Side-chain replacements in a nanobody modelled against Beauveria extracellular metalloproteinase 3

Target sequence, possibly a single domain of the protein: MVTQAPSTFKRTQTPFPPLTPTERAICKSYGGWTNFMASMGLKPWDQEDADEGKAIIASFAHDKEEEDKAKQNK

Starting nanobody sequence: QVQLVESGGGSVQAGGSLRLSCAASGRTDSISVVAWFRQAPGKERENVAVINVKKGGTYYAESVKGRFTISRDNAKNTVYLQMNSLKPEDTAVYYCAARARDSGDYYYGPGFAYWGQGTQVTVSS

A model of the two together, with the target as the first chain:
């Protein structure tokens, strides 16, 4: 059983939606979530802006995932 | 409903310039983000540049940074991509895409719901 509580449980809220592995990789290429959001003129702490940022990165990831599936099935 | 129409594509020699336009019609006041993508034959579609037309933020892919400039003319509901110092590797079909948010409501759907039909850019050496 793994029950370790992290010693750094803090309420440092930068709300953002969960990212898929593909979305995380794309996000990293932009320099991380906060840098991605800033580049899009969006506020990472604003839920509406975070949802918009997620929709943008999801569109990028969708195209990438479809391309990867086509390659793997070959 | 939003409709996007690209124009300005064509053939140019390496080192040359082109300016692409993405004209929007319909519910254009709901548009928040416009992006340019490109896809060369046999390659993945890639994001080239992004502009937040409400807040003014811009983003550029590393491969075009310093050479391409995205801008907007809100009076014409048009977003431009100024492409300078073009290289043969810039040859692709260029698409504009838009995300629209209702000013009174959130829309939680695919990131870019509206796409143009594309315009061909060919850069010869």
């Amino acid at each position: 059983m793994v029950t370790q509580a992290p010693s750094t449980f803090k309420r440092t809220q930068t709300p953002f939606p969960p990212l898929t592995p593909t979305e995380r990789a794309i996000c990293k290429s932009y320099g991380g979530w906060t840098n991605f959001m800033a580049s899009m003129g969006l506020k990472p702490w604003d839920q509406e802006d975070a949802d918009e940022g997620k929709a943008i990165i999801a569109s990028f990831a969708h195209d990438k995932e479809e391309e990867d599936k086509a390659k793997q099935n070959k | 409903q939003v409709q996007l129409v690209e124009s300005g594509g064509g053939s140019v020699q390496a080192g040359g310039s082109l300016r692409l336009s993405c004209a929007a019609s319909g519910r254009t006041d709901s548009i928040s983000v416009v992006a340019w993508f490109r896809q060369a034959p046999g390659k993945e579609r890639e994001n080239v540049a992004v502009i937040n037309v409400k807040k003014g933020g811009t983003y550029y892919a590393e491969s075009v940074k310093g050479r391409f400039t995205i801008s907007r003319d809100n009076a014409k509901n048009t977003v431009y991509l100024q492409m300078n110092s073009l290289k043969p590797e810039d040859t692709a079909v260029y698409y504009c895409a838009a995300r629209a948010r209702d000013s009174g409501d959130y829309y939680y759907g695919p990131g870019f719901a509206y796409w143009g039909q594309g315009t061909q850019v060919t850069v010869s050496s």

The site is largely helical. It combines the target's nonpolar Met40, Leu42, Ile56 and Phe60 and aromatic Tyr30 with Ser39, Ser59, His62 and the acidic Asp49, Glu52, Asp63 and Glu67. All structures and binding effects described here come from computation rather than experiment. Numbering runs sequentially along each chain and follows no antibody scheme. Each mutant is compared with the template, the best design up to that point, and replacements are always in the nanobody.

(1) Pro110 to Gly and Gly111 to Asp, in CDR3, are predicted to weaken binding. Neither the starting nanobody nor the mutant is placed reliably on the target, so contacts cannot explain the difference. The template is unchanged.

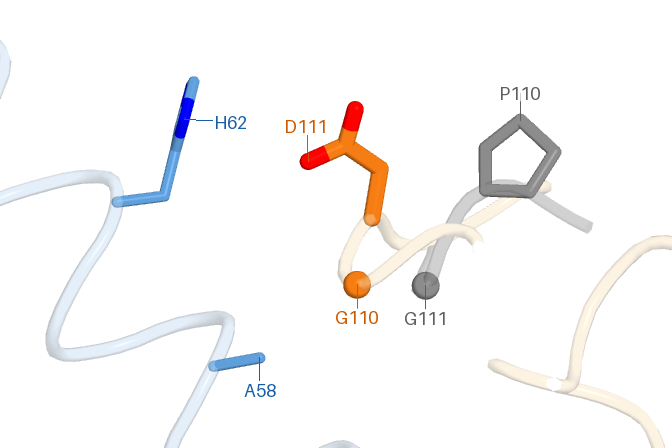
Pro110 to Gly and Gly111 to Asp near target Ala58 and His62, with the old binder laid onto the new pose, old side chains gray, new ones orange and target residues blue. Each close-up shows one of several predicted models, with close polar atoms joined by dashes; the description keeps to bonds found in a majority of the models.

(2) Phe112 to His, in CDR3, leaves predicted binding about the same. The ring becomes more polar, but the binding mode is uncertain with either residue. The starting sequence remains the template.

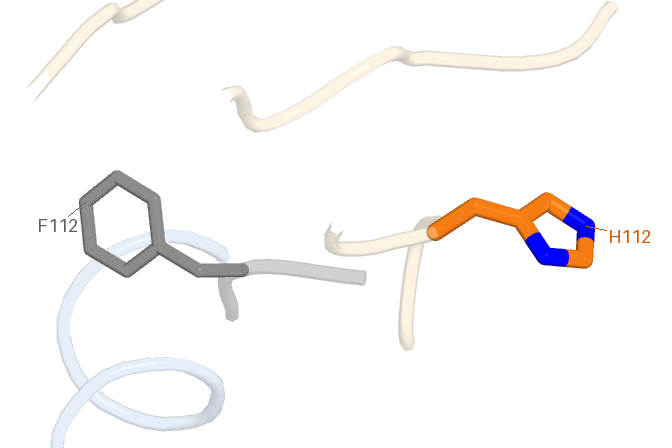
Phe112 to His, with the old binder laid onto the new pose and no target residue close enough to draw.

(3) Val33 to Gln in CDR1, with Asn52 to Gln and Tyr59 to Trp in CDR2, gives a poorer predicted binder. All three side chains grow, but without a dependable model of either complex no cause can be assigned. The mutant is discarded.

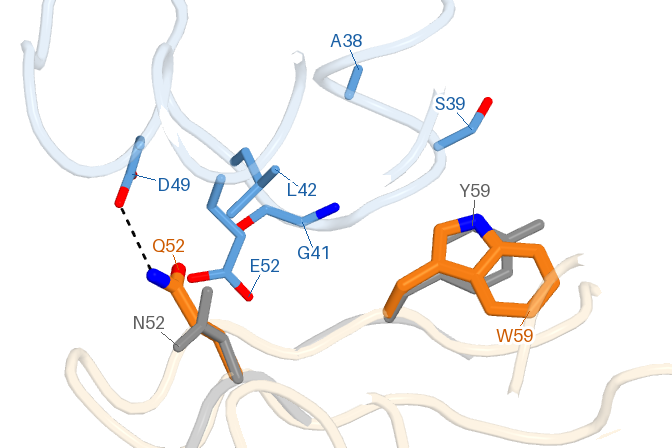
Asn52 to Gln and Tyr59 to Trp near target Ser39, Gly41, Leu42, Asp49 and Glu52, with the old binder laid onto the new pose.

(4) Gly109 to Pro, in CDR3, makes the modelled interaction much stronger. The nanobody now takes up a defined position, although Pro109 itself has no persistent contact with the target. Proline restricts the backbone where glycine leaves it free, so it may hold the loop in a shape that suits the site. This mutant becomes the template.

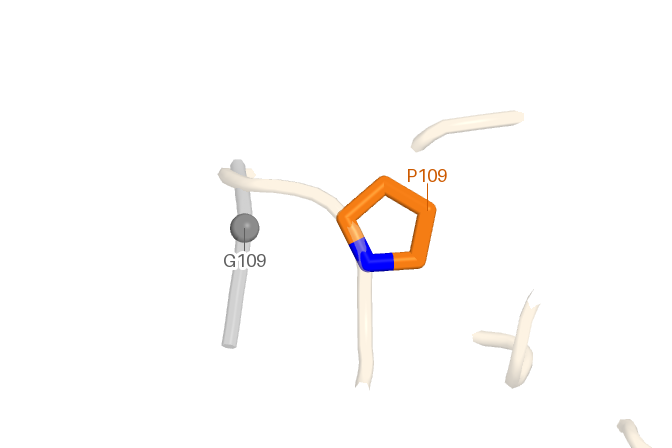
Gly109 to Pro, with the old binder laid onto the new pose and no target residue within drawing range.

(5) With Ser32 to Thr in CDR1 and Gly111 to Asn in CDR3, the predicted effect is strongly negative. In the template, Ser32 grazes target Glu52, and Gly111 lies lightly against target Ser59, His62 and Asp63. The mutant has no reliable placement. A side chain at 111 may crowd the target helix, though Thr32 could also contribute. Neither is kept.

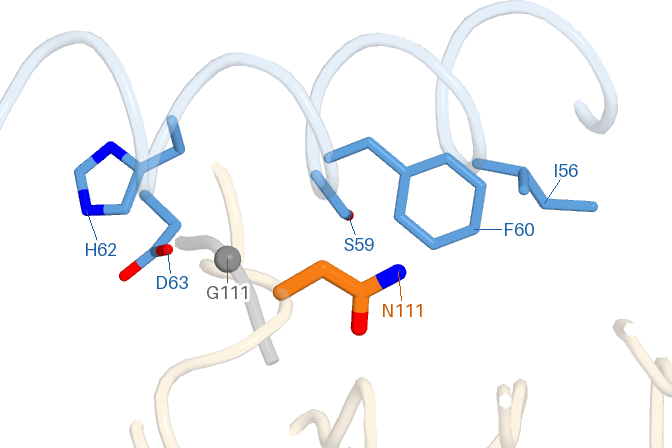
Gly111 to Asn beside target Ile56, Ser59, Phe60, His62 and Asp63.

(6) The mutant combining Ser32 to Arg, Val33 to Leu and Asn52 to Tyr is predicted to bind far worse. Val33 originally rests against target Ile56, and Asn52 hydrogen-bonds to the backbone of target Met40. Larger residues may not fit these positions, and any attraction between Arg32 and target Glu52 fails to preserve a defined complex. The template stands.

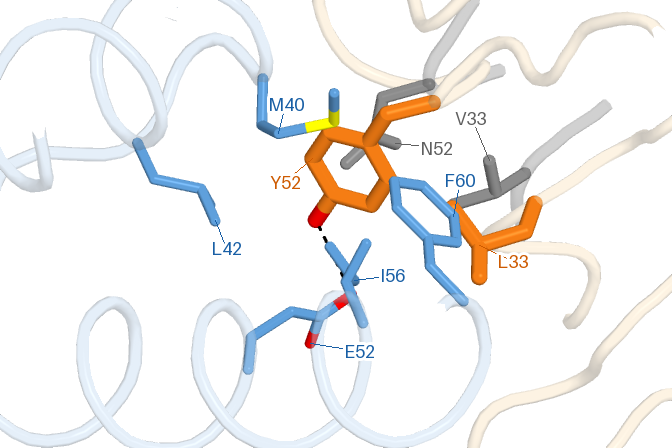
Val33 to Leu and Asn52 to Tyr among target Met40, Leu42, Glu52, Ile56 and Phe60.

(7) Gly57 to Leu in CDR2 and Tyr108 to Arg in CDR3 are predicted to weaken binding greatly. In the template, Gly57 skims target Ser39, Met40 and Gly41, while Tyr108 only brushes target Glu52. The mutant's position is uncertain. Leucine may be too bulky for so close an approach, but its effect is not separated from that of the arginine. Both are dropped.

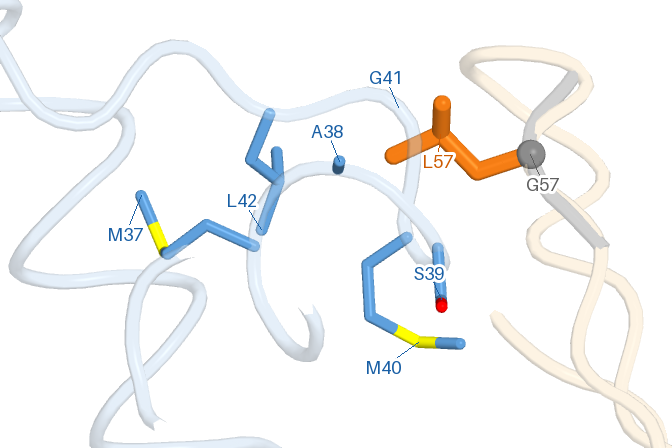
Gly57 to Leu near target Ser39, Met40 and Gly41, with the mutant laid onto the earlier design's pose.

(8) Tyr59 to Phe with Phe112 to Leu gives a better predicted binder. Phe59 stays against target Tyr30 but gives up the tyrosine's hydrogen bond to the target Ser29 backbone and its contact with target Ser39. Leu112 retains the packing with target Phe60 and the backbone hydrogen bond to target Asp63, while leaving target Ser59. Nanobody Ala35 and Phe37 also lose touch with Phe60. Since contacts are only lost, they do not explain the gain, although the smaller leucine may sit more comfortably against the helix. Both replacements enter the template.

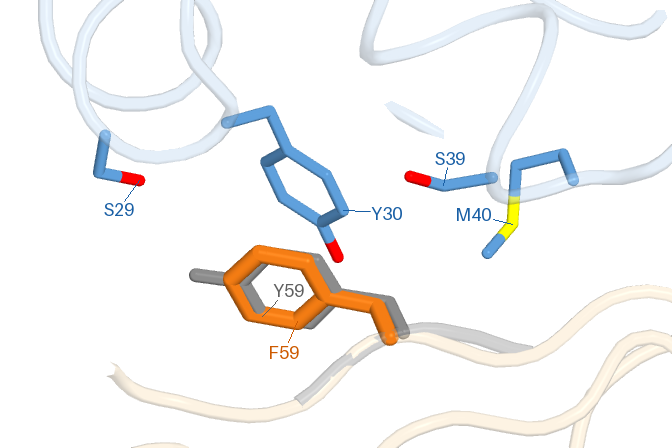
Tyr59 to Phe beside target Ser29, Tyr30, Ser39 and Met40.

(9) Gly57 to Pro, Thr58 to Asn and Phe59 to Trp, all in CDR2, make the modelled interaction much weaker. Pro57 presses against target Ser39, Met40 and Gly41, and Trp59 reaches both target Tyr30 and Ser39. However, the hydrogen bond between the main chains of residue 58 and target Ser39 disappears. The added bulk may disturb this pairing. The template is retained.

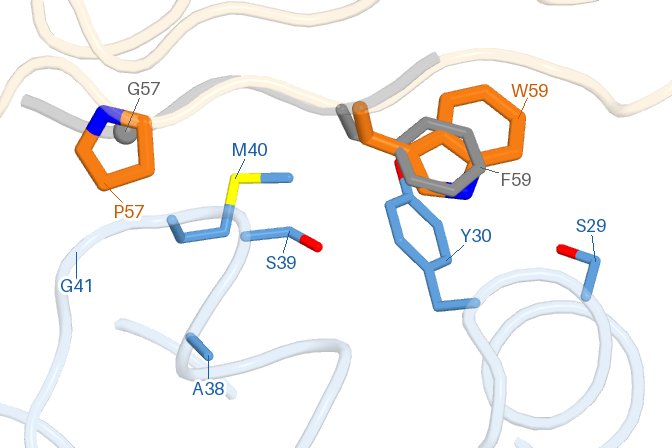
Gly57 to Pro and Phe59 to Trp near target Tyr30, Ser39, Met40 and Gly41.

(10) Asn52 to Ala and Gly57 to Thr have a large negative predicted effect. Asn52 both lies against target Met40 and hydrogen-bonds to its backbone, a bond that alanine's side chain cannot make. Threonine adds a branched group beside the same target segment. Either could account for the loss of a well-defined complex, and neither is carried forward.

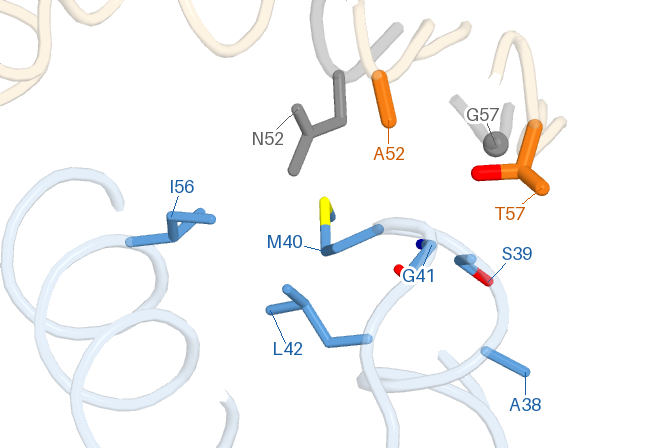
Asn52 to Ala and Gly57 to Thr near target Ser39, Met40, Gly41 and Leu42.

(11) Asn52 to Asp, Gly56 to Val and Pro110 to Ser yield a far poorer predicted binder. The nanobody docks differently: Asp52 leaves target Met40 to hydrogen-bond with target Tyr30, Val56 gains contact with target Asp63 and Glu67, and Ser110 lacks the proline's contact with target His62. Aspartate has no amide to donate a hydrogen bond, which may help dislodge CDR2. The template does not change.

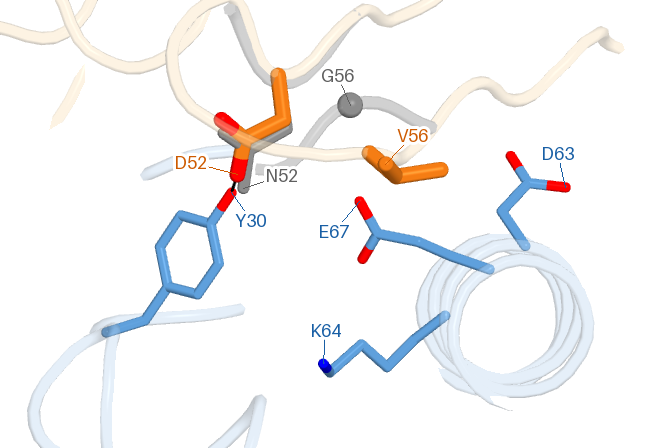
Asn52 to Asp and Gly56 to Val with target Tyr30, Asp63, Lys64 and Glu67, the old binder laid onto the new pose.

(12) Val50 to Ile and Gly57 to Ala, both in CDR2, are predicted to weaken binding sharply. Ile50 keeps the valine's contacts with target Met40 and Phe60 and extends to target Tyr30, while Ala57 settles against Met40. Nanobody Asn47 gains a hydrogen bond to Tyr30 and Phe59 reaches target Ser39, but Lys55 loses target Leu42. Even small additions may shift a snugly fitted loop. The mutant is set aside.

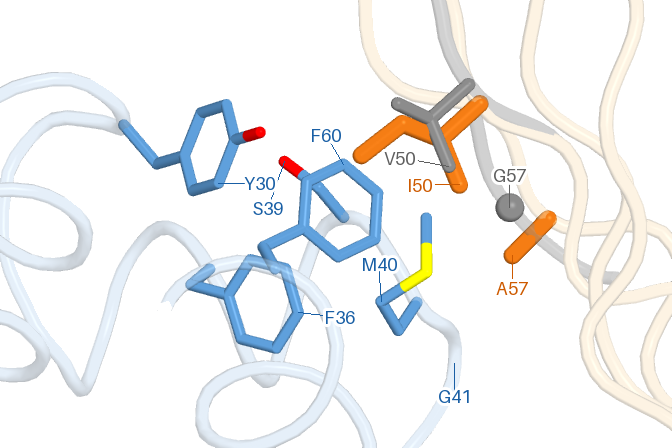
Val50 to Ile and Gly57 to Ala among target Tyr30, Ser39, Met40, Gly41 and Phe60.

(13) Lys55 to Arg and Thr58 to Gln in CDR2, with Ala113 to Gly in CDR3, are predicted to strengthen binding. Arg55 keeps the lysine's salt bridge with target Asp49 and its packing with target Gly41 and Leu42, and adds a hydrogen bond to the Gly41 backbone. Gln58 preserves the main-chain pairing with target Ser39, and residue 113 has no lasting target contact in either form. Elsewhere, nanobody Phe37 regains target Phe60, Trp115 meets target Asp63, and the Gly111 backbone hydrogen-bonds to target Ser59. Arginine's additional donor groups may help, but no replacement is tested alone. All three join the template.

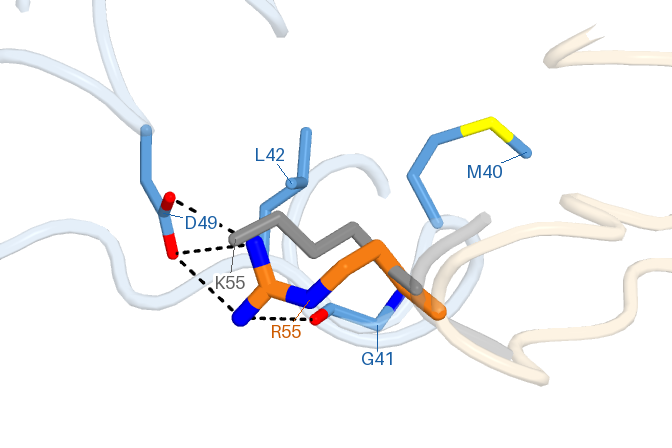
Lys55 to Arg beside target Met40, Gly41, Leu42 and Asp49.

(14) With Ser32 to Ala, Phe59 to Asn and Pro110 to Gln, the modelled interaction gets far weaker. Ala32 still grazes target Glu52. Asn59 touches target Tyr30 and hydrogen-bonds to target Ser39, while Gln110 trades the contact with target His62 for a backbone hydrogen bond to target Ser59, which Gly111 loses. Nanobody Val50 and Tyr106 also pick up contacts. These gains may be poor compensation for removing the phenyl and proline rings. The template stays.

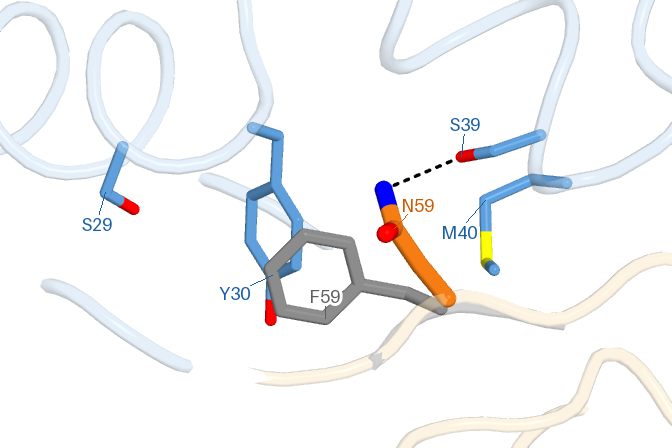
Phe59 to Asn beside target Ser29, Tyr30, Ser39 and Met40.

(15) Ser32 to Asp has essentially no predicted effect. It puts a negative charge near target Glu52, whose salt bridge passes from nanobody Arg99 to Arg55, and Arg55 loses its hydrogen bond to target Gly41. This exchange of partners may offset the repulsion. Ser32 is retained.

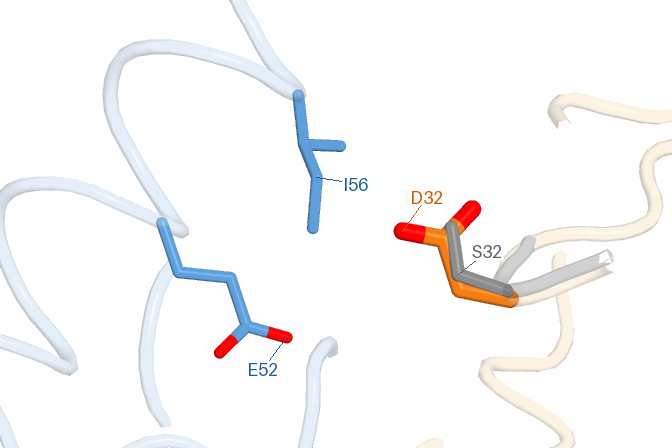
Ser32 to Asp near target Glu52 and Ile56.

(16) Val50 to Thr with Gly111 to His is predicted to bind much worse. Thr50 keeps target Met40 and, like nanobody Asn47, hydrogen-bonds to target Tyr30. It loses target Phe60, which nanobody Val33 and Ala35 now touch. His111 takes over from Pro110 against target His62 and lacks the glycine's hydrogen bond to target Ser59. A polar group in a nonpolar patch and a displaced CDR3 are both plausible causes. Neither replacement is adopted.

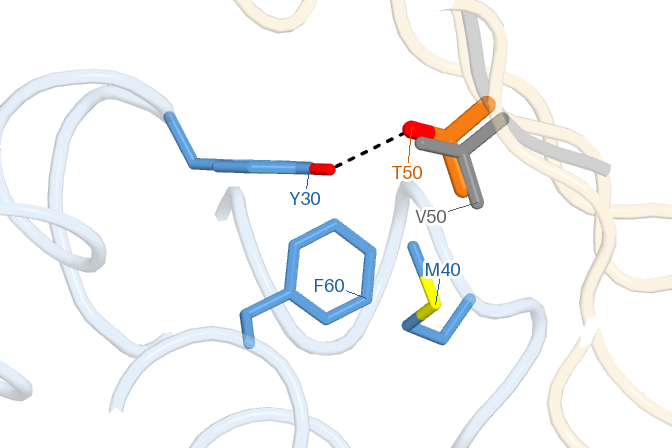
Val50 to Thr among target Tyr30, Met40 and Phe60.

(17) For Val50 to Ile, with Arg101 to Asn and Leu112 to Pro in CDR3, the predicted effect is heavily negative. Ile50 again reaches target Tyr30, and residue 101 makes no stable target contact before or after. Pro112 abandons target Phe60 and, having no backbone NH, cannot donate a hydrogen bond to target Asp63. It touches target His62 in place of Pro110, and nanobody Arg99 loses its hydrogen bond to target Ser59, suggesting a rearranged CDR3. The template is kept.

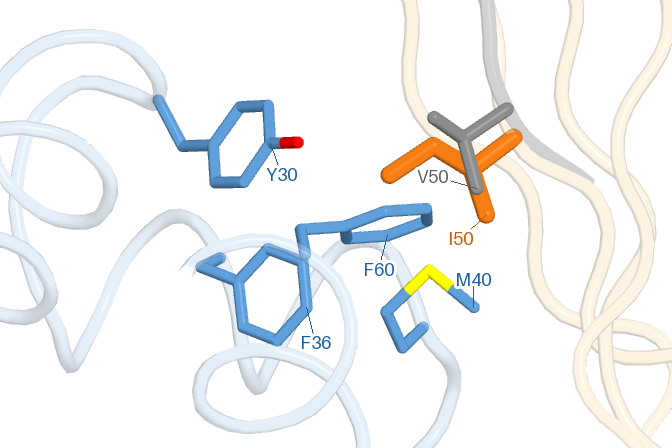
Val50 to Ile among target Tyr30, Phe36, Met40 and Phe60.

(18) Leu112 to Phe, restoring the starting residue, makes the modelled interaction much weaker. Phe112 keeps the contact with target Phe60 and the hydrogen bond to target Asp63, and also touches target Ser59. Nanobody Asn47 gains Phe60, while Trp115 loses Asp63. These modest shifts hardly account for so large an effect, but the isolated replacement shows that the predictions prefer leucine in this template and suggests that it contributes to the gain in mutant 8. Leu112 stays.

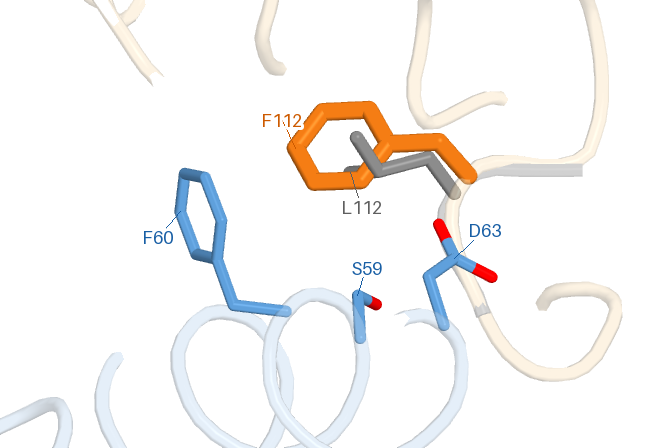
Leu112 to Phe beside target Ser59, Phe60 and Asp63.

The best design is mutant 13, which carries Lys55 to Arg, Thr58 to Gln, Tyr59 to Phe, Gly109 to Pro, Phe112 to Leu and Ala113 to Gly. It is predicted to bind far better than the starting nanobody, with a confidently modelled interface.

Final nanobody sequence: QVQLVESGGGSVQAGGSLRLSCAASGRTDSISVVAWFRQAPGKERENVAVINVKRGGQFYAESVKGRFTISRDNAKNTVYLQMNSLKPEDTAVYYCAARARDSGDYYYPPGLGYWGQGTQVTVSS

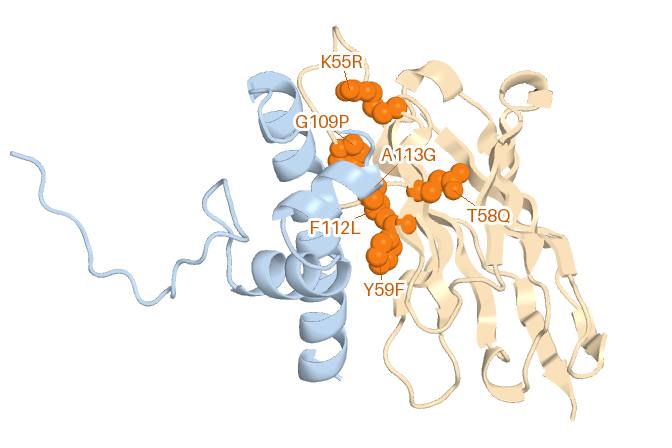
The whole final complex, with the target pale blue, the nanobody pale orange and side chains that differ from the start as orange spheres.

For this target, the predictions favor a close nonpolar fit around its Met40, Ile56 and Phe60, supplied by nanobody Val33, Phe37, Val50 and Leu112, with Phe59 against target Tyr30. The clearest single preferences are in CDR3: leucine over phenylalanine at 112, and proline over glycine at 109, probably for loop shape. Pro110 and Gly111 then lie along the target helix at His62 and Ser59.

The target's backbone from Ser39 to Gly41 takes hydrogen bonds from the nanobody's Asn52 amide, Arg55 side chain and residue 58 main chain. Its acidic residues pair with arginines: Asp49 with Arg55, Glu52 with Arg99 and Glu67 with framework Arg45. Framework Glu44 pairs with target Lys64 and Lys71 despite the nearby target Asp68, although positions 44, 45 and 99 are never varied.

The predictions disfavor mutants that add side chains at Gly57 or Gly111, replace Val50, Asn52 or Pro110, or put proline at 112, with the caveat that these changes always occur alongside others. Additional contacts alone are a poor guide, since several mutants gain them and are still predicted to bind far worse.